The target is the ribonuclease VapC.

Target sequence: MERSLLDTDVYSEILRSKNPKIVERSDIYRAQFDRFTLSTVTVVELVSGLQRLQRNARIEALLDALDAEEVLPIDLDSATIAGRIHGDLVRTGRTIGHADPMIAAVAIRYALTLVTGNTQHFQRIVDLGYPLRLDDWRS

Starting minibinder sequence: DMEKRRKFLVVMDTAEALLAKAKTEEEMRRILEAATRIVRELAKGDDDAAFFGFIALYKIKLYYKKAIEALRQ

Computed backbone of the complex, before any changes:
Amino acid sequence: MERSLLDTDVYSEILRSKNPKIVERSDIYRAQFDRFTLSTVTVVELVSGLQRLQRNARIEALLDALDAEEVLPIDLDSATIAGRIHGDLVRTGRTIGHADPMIAAVAIRYALTLVTGNTQHFQRIVDLGYPLRLDDWRS
Amino acid sequence: DMEKRRKFLVVMDTAEALLAKAKTEEEMRRILEAATRIVRELAKGDDDAAFFGFIALYKIKLYYKKAIEALRQ
């Protein structure tokens, strides 16, 4: 397996042990690389979901789980790549949220394979010529 | 909230300490099984407890894997 960046939904399924295929792939990955790699964008998304429901104790428990993992920031280089991706997608008339360009940018910045169940959404970024590699642990 | 979470933290910390002292894979397996049973009992009752239980099992499994790896080296 390659060093990989997990998107938010994949990491959430690992925490909850929901999908047997994802869990199996995650065990193989951790045996090889020790830690999962996430972006701070995923942290924002997970914390936002819990904060909306005022689940403060759940946020603290989530941070305890994340302490074991590699969490990469969106730095200036990542933000620049994200801005270019977002601008290109807007220019070509595609509907875009902000999280996908940022997650893709972190994967590109750190030369990580992005693991997602939404490969078709991110394929648009690959089609624009960005050096983004994709994987799907559900298959 | 905080009191429910504290019960899970105690189990996690105890499991980590016991696994660090364990000398055999069978002892480590027994610690994992006992900690898992306790977490599952604590996780009954509501959605907060279930969430704290998922996190506790996630961490205890990591402690177990680290202990097994260290023993096999």
């Amino acid at each position: 397996m390659e060093r990989s960046l997990l998107d938010t939904d994949v990491y959430s399924e690992i925490l909850r042990s929901k999908n047997p295929k994802i869990v199996e792939r995650s065990d193989i990955y951790r045996a090889q690389f020790d830690r999962f790699t996430l972006s701070t964008v995923t942290v924002v998304e997970l914390v936002s979901g819990l904060q909306r429901l005022q689940r403060n104790a759940r946020i603290e428990a989530l941070l305890d789980a994340l302490d074991a993992e590699e969490v990469l920031p969106i730095d200036l280089d990542s933000a620049t790549i994200a801005g270019r991706i977002h601008g290109d997608l807007v220019r070509t008339g595609r509907t875009i949220g902000h999280a996908d360009p940022m997650i893709a940018a972190v994967a590109i910045r750190y030369a990580l394979t992005l693991v997602t169940g939404n490969t078709q959404h991110f394929q648009r970024i690959v089609d624009l010529g960005y050096p983004l590699r994709l994987d799907d642990w559900r298959s | 909230d905080m009191e429910k979470r504290r019960k899970f933290l105690v189990v996690m910390d105890t499991a980590e300490a016991l696994l660090a002292k364990a000398k055999t894979e069978e002892e480590m397996r027994r610690i994992l099984e006992a900690a898992t049973r306790i977490v599952r009992e604590l996780a009954k009752g509501d959605d907060d407890a279930a969430f704290f239980g998922f996190i506790a099992l996630y961490k205890i499994k990591l402690y177990y894997k680290k202990a097994i790896e260290a023993l096999r080296q």

Every structure and binding outcome here is a computed prediction, not a measurement.

## Candidate 1: F54R

Binder Phe54, on helix 3, rests against target Arg16. Swapping it for arginine is a predicted gain for binding, and F54R becomes the running best. Arg54 still lies against Arg16. Elsewhere, binder Tyr58 gains a hydrogen bond to target Tyr11, and binder Arg5 loses its salt bridge to target Glu60. These contacts do not readily explain the gain.

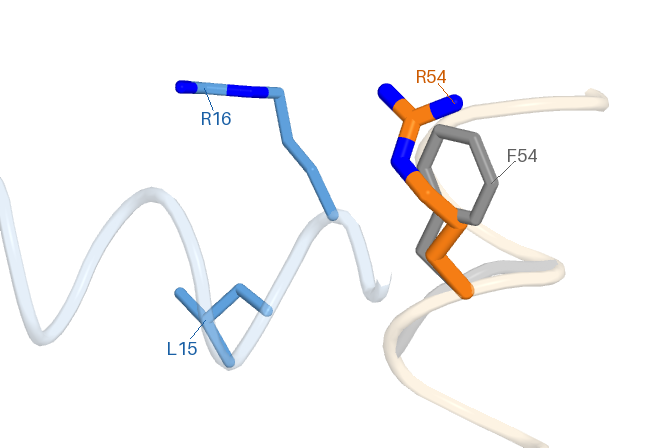
F54R beside target Leu15 and Arg16, with the old side chain gray, the new one orange and target residues blue. Only one of the repeated predictions is pictured each time, with dashes for its possible hydrogen bonds; some don't hold up in repeat predictions, and the text doesn't count them.

## Candidate 2: R54V and Y58H

Binder Arg54 touches target Arg16, while Tyr58, one turn along, hydrogen-bonds to target Tyr11, Arg30 and Glu69 and contacts Leu15 and Ala65. The predicted consequence of R54V with Y58H is a large loss for complex formation. No reliable binding arrangement emerges. The shorter side chains may fail to reach their partners, but neither swap can be blamed alone.

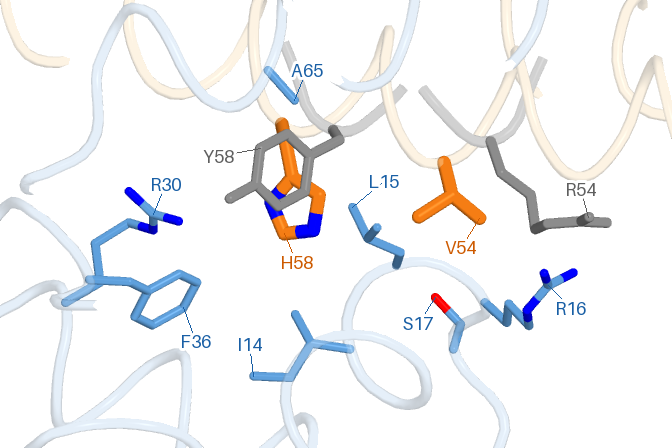
R54V and Y58H near target Leu15, Arg16, Arg30 and Phe36.

## Candidate 3: F52L

Binder Phe52, on helix 3, covers target Ala57, Arg58 and Ala61. F52L appears to impair predicted binding severely, and the binder can no longer be placed with confidence. A broad ring probably covers the two small alanines better than leucine can.

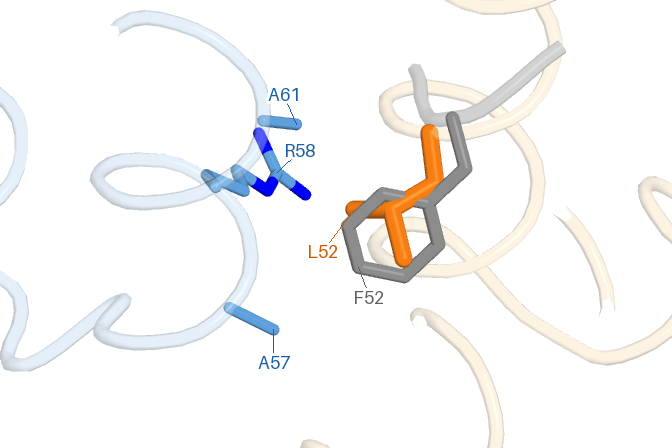
F52L with target Ala57, Arg58 and Ala61.

## Candidate 4: I55L

Binder Ile55, on helix 3, contacts target Ala61 and Ala65. In the modelled complex, the I55L variant binds far more favorably than the running best and replaces it. Leu55 keeps both alanines and adds target Leu15 and Leu62. Binder Phe51 also reaches Leu15, although binder Tyr58 loses its hydrogen bonds to target Tyr11 and Arg30. Leucine branches farther from the backbone than isoleucine, which likely fits the same volume more snugly into this hydrophobic patch.

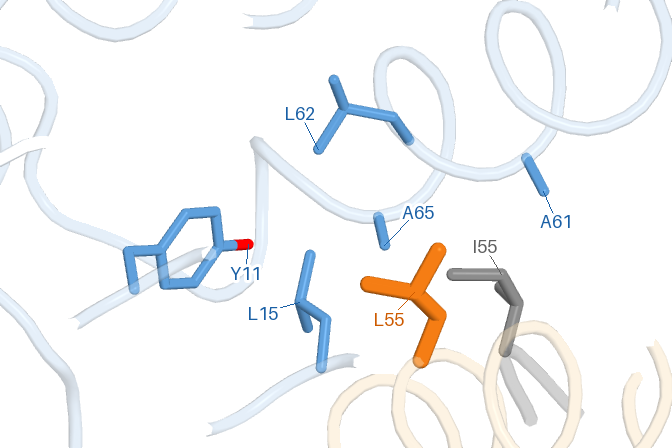
I55L among target Leu15, Ala61, Leu62 and Ala65.

## Candidate 5: Y58F

Binder Tyr58 now lies against target Arg30 and Phe36. With Y58F in place, the target is predicted to be engaged far worse than by the running best. The ring keeps both partners, while binder Leu62 loses touch with target Asp67. The missing hydroxyl may suit these partly polar surroundings, but Tyr58 shows no hydrogen bond in the running best, so the explanation is uncertain.

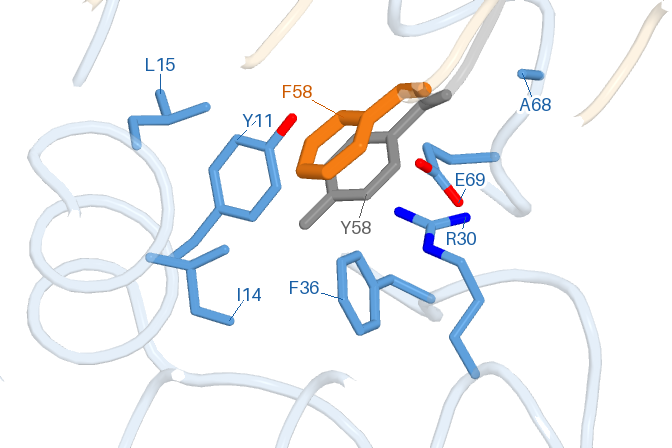
Y58F near target Tyr11, Arg30, Phe36 and Glu69.

## Candidate 6: R54I and L62Y

Binder Arg54 now contacts target Ile14 and Leu15 and hydrogen-bonds to Ser17. Binder Leu62, farther along helix 3, touches target Asp67 and Ala68. R54I with L62Y is a large predicted loss for binding. Ile54 retains only Leu15 and Tyr62 only Ala68, and binder Lys59 loses its salt bridge to Asp67. The lost polar contacts may matter, though the two swaps cannot be separated.

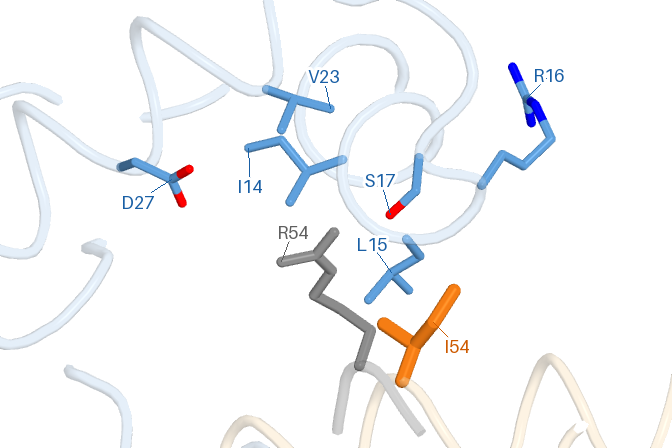
R54I with target Ile14, Leu15, Ser17 and Asp27.

## Candidate 7: D1T and F51L

Asp1, in the binder's opening loop, only grazes target Arg55, Ala57 and Arg58. Binder Phe51, on helix 3, sits against target Leu15 and Arg58. For complex formation, the computed result of D1T with F51L is a large loss. The modelling yields no dependable complex. Removing the ring is a plausible cause, but so is removing a negative charge near two arginines.

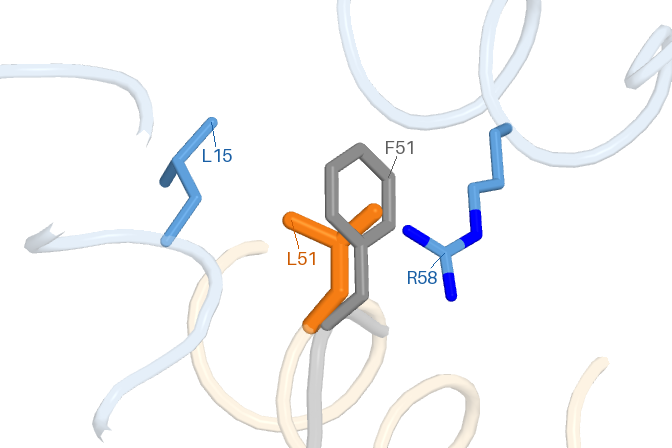
F51L laid onto the earlier design's pose, beside target Leu15 and Arg58.

## Candidate 8: L62F

Binder Leu62 meets target Asp67 and Ala68. L62F appears to have essentially no effect on predicted binding, and the running best keeps leucine. Phe62 touches only Ala68. Binder Tyr58 picks up target Ile14, while binder Lys59 and Lys65 lose some packing. The site seems to accommodate a ring without rewarding it.

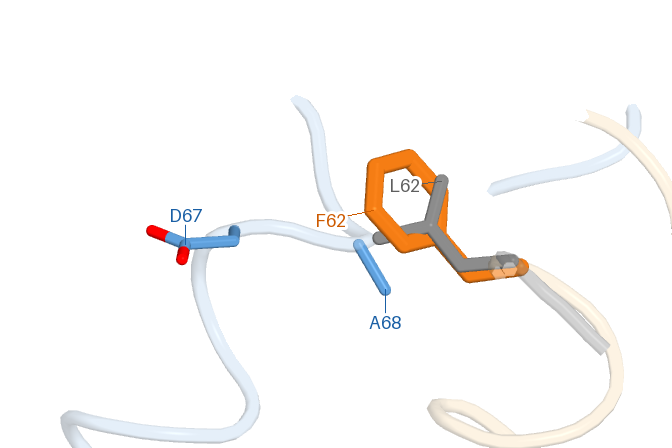
L62F beside target Asp67 and Ala68.

## Candidate 9: F51Y and F52L

Binder Phe51 contacts target Leu15 and Arg58, and its neighbor Phe52 covers target Ala57, Arg58 and Ala61. In the modelled complex, the variant with F51Y and F52L binds far less favorably than the running best. Tyr51 trades Leu15 for target Leu50, and Leu52 keeps only Ala57. F52L alone was damaging in an earlier background and could account for this loss, leaving the effect of F51Y unknown.

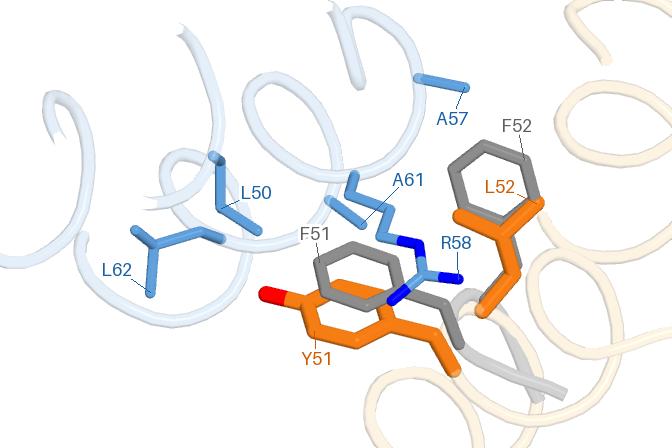
F51Y and F52L near target Leu50, Ala57, Arg58 and Ala61, with the old binder laid onto the new pose.

## Candidate 10: R5Y and K65R

Binder Arg5, on helix 1, touches target Ala57 and Ala61 and forms a salt bridge with Glu60. Binder Lys65, on helix 3, forms one with target Asp34. With R5Y and K65R in place, predicted engagement of the target is better than with the running best, and both are carried forward.

Tyr5 lies against target Glu60 and Ala61 and hydrogen-bonds to Asp64. Arg65 rests on Asp34 and hydrogen-bonds to its backbone, and binder Met2 gains contact with Glu60. These interactions may outweigh the lost salt bridges, but neither swap can take the credit alone.

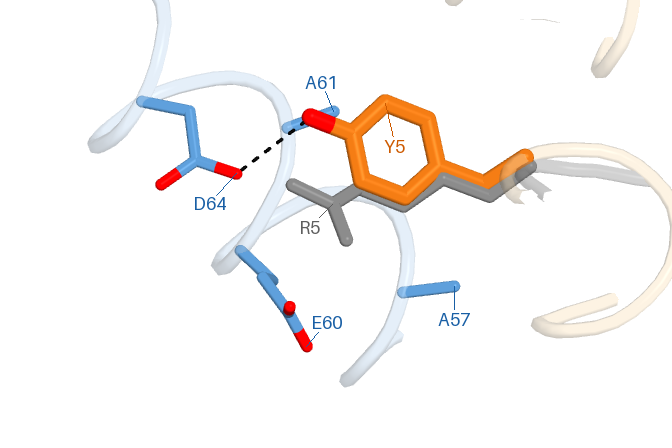
R5Y with target Ala57, Glu60, Ala61 and Asp64.

## Candidate 11: F51H

Binder Phe51 spans target Leu15 and Arg58. F51H is a large loss for predicted binding, leaving the binder's placement uncertain. Histidine keeps a ring but is smaller and more polar, probably a poor match for leucine and the hydrocarbon stem of arginine.

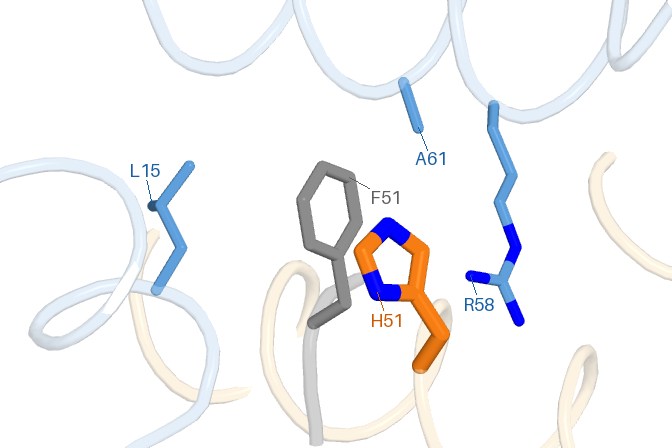
F51H near target Leu15, Arg58 and Ala61.

## Candidate 12: L62I

Binder Leu62 rests on target Asp67 and Ala68. The predicted consequence of L62I for complex formation is a large loss. Ile62 keeps only Ala68, but so did the tolerated phenylalanine. More distant contacts also disappear, including the salt bridge from binder Asp47 to target Lys18 and the packing of binder Phe51 against target Leu15. Branching next to the backbone may alter how helix 3 sits.

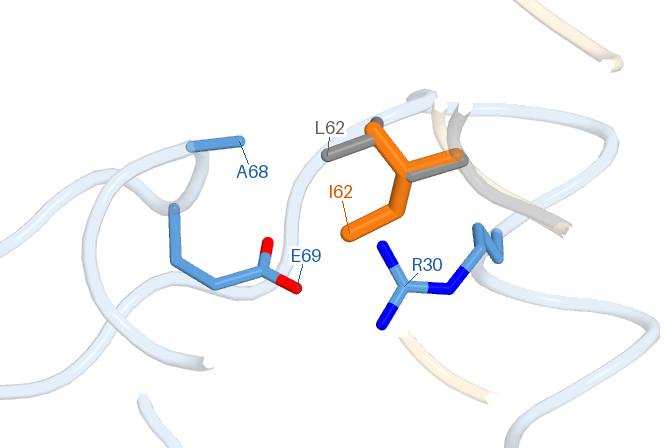
L62I near target Arg30, Ala68 and Glu69, with the old binder laid onto the new pose.

## Candidate 13: Y58I

Binder Tyr58 leans on target Arg30 and Phe36. Y58I appears to weaken modelled binding greatly. Ile58 makes only glancing contact with target Tyr11, Arg30 and Glu69, and binder Arg54 loses its hydrogen bond to target Ser17. Taken with Y58F, this suggests that the site favors both the reach of tyrosine and its polar tip.

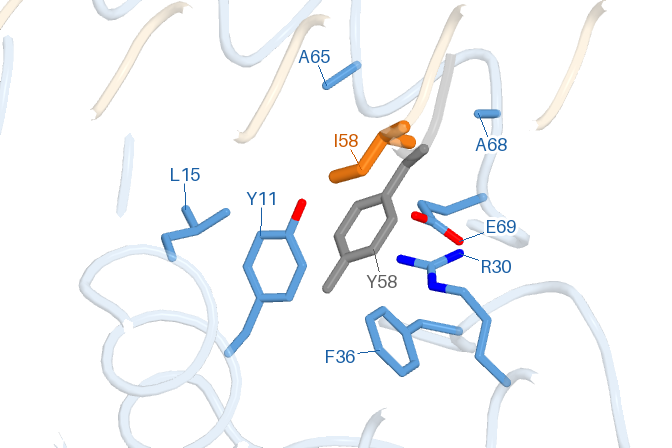
Y58I among target Tyr11, Arg30, Phe36 and Glu69.

## Candidate 14: R54D

Binder Arg54 touches target Ile14 and Leu15, hydrogen-bonds to Ser17 and now forms a salt bridge with Asp27. In the computed complex, the R54D variant binds less favorably than the running best. Asp54 gives up those partners for a salt bridge with target Arg16. That pairing may partly offset the loss, but the short side chain apparently cannot replace arginine's wider network.

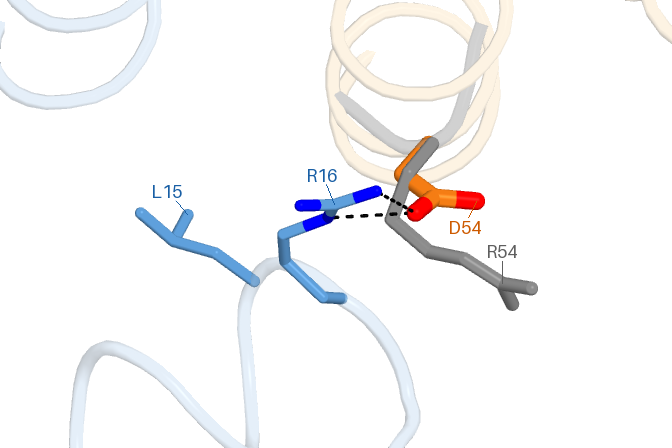
R54D beside target Leu15 and Arg16, with the old binder laid onto the new pose.

## Candidate 15: Y5V

Binder Tyr5 contacts target Glu60 and Ala61 and hydrogen-bonds to Asp64. With Y5V in place, the target is expected to be engaged far worse than by the running best. No trustworthy pose results. Valine probably lacks the length and polar end that let tyrosine or arginine engage this acidic stretch.

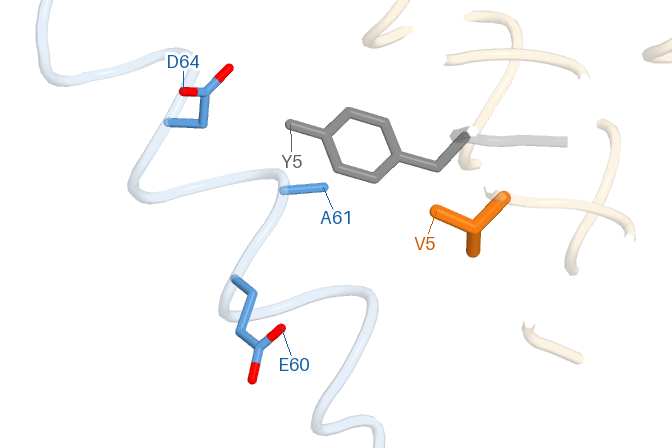
Y5V with target Glu60, Ala61 and Asp64.

## Candidate 16: F51D

The ring of binder Phe51 lies against target Leu15 and Arg58. F51D is a large predicted loss for binding, and the complex cannot be modelled with confidence. Although aspartate could in principle pair with Arg58, this site seems to need a broad nonpolar surface more than an opposite charge.

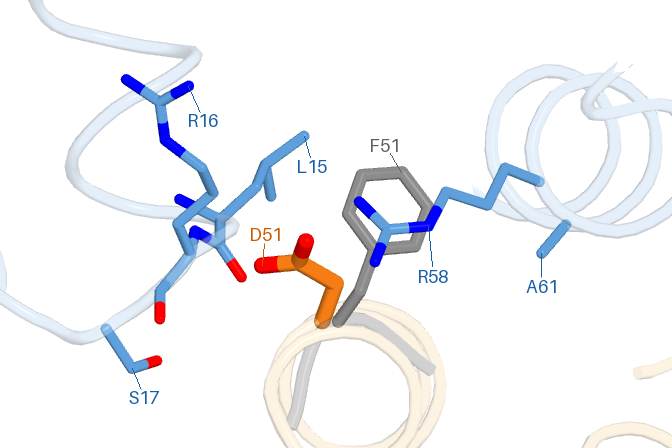
F51D laid onto the earlier design's pose, near target Leu15, Arg16 and Arg58.

## Candidate 17: L55F

Binder Leu55 nestles among target Leu15, Ala61, Leu62 and Ala65. The computed effect of L55F on complex formation is a large loss. Phe55 keeps the same partners, but binder Phe51 and Arg54 both lose Leu15, and binder Asp47 loses its salt bridge to target Lys18. The larger ring likely fits only by displacing its neighbors.

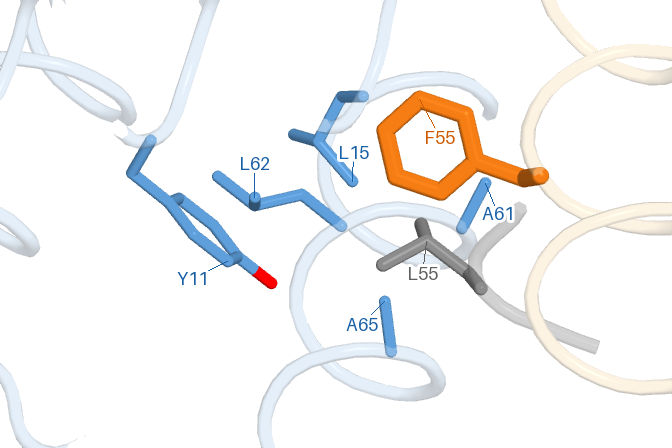
L55F among target Leu15, Ala61, Leu62 and Ala65.

## What VapC wants from a binder

The best design overall is candidate 10, which carries F54R, I55L, R5Y and K65R. Its interface is confidently modelled, and it is predicted to bind far better than the start.

Final sequence: DMEKYRKFLVVMDTAEALLAKAKTEEEMRRILEAATRIVRELAKGDDDAAFFGRLALYKIKLYYRKAIEALRQ

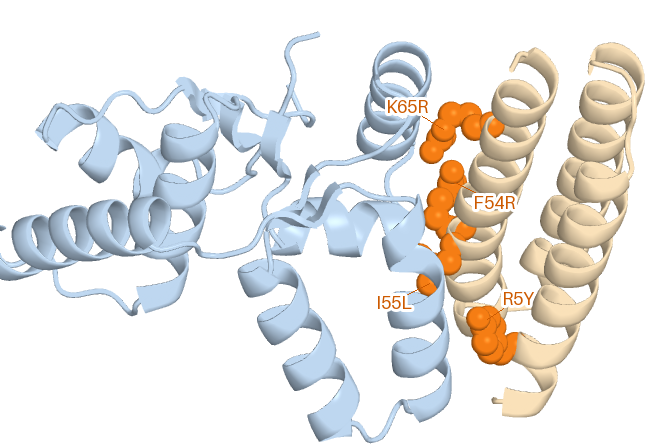
The whole final complex, with the target pale blue, the binder pale orange and the side chains introduced by R5Y, F54R, I55L and K65R as orange spheres.

The predictions favor a closely fitted hydrophobic center on binder helix 3. Leucine suits position 55, facing target Leu15, Ala61, Leu62 and Ala65, far better than isoleucine or phenylalanine. Phenylalanines at binder positions 51 and 52 cover target Leu15, Ala57, Arg58 and Ala61, while position 58 favors tyrosine, hydroxyl included, against target Arg30 and Phe36.

Around that center, the predictions favor long side chains with polar ends: arginine at binder position 54, reaching target Ser17 and Asp27, and tyrosine at position 5, reaching target Asp64. Binder Arg65 meets target Asp34, though its separate contribution is untested. Binder position 62 accepts leucine or phenylalanine.

The changes to avoid, on these predictions, are polar or charged replacements for binder Phe51, shrinking Phe52 to leucine, reversing the charge at 54 and adding bulk at 55. Side chains that branch next to the backbone also fare poorly at binder positions 5, 55, 58 and 62, which suggests that shape matters to this target as well as hydrophobicity.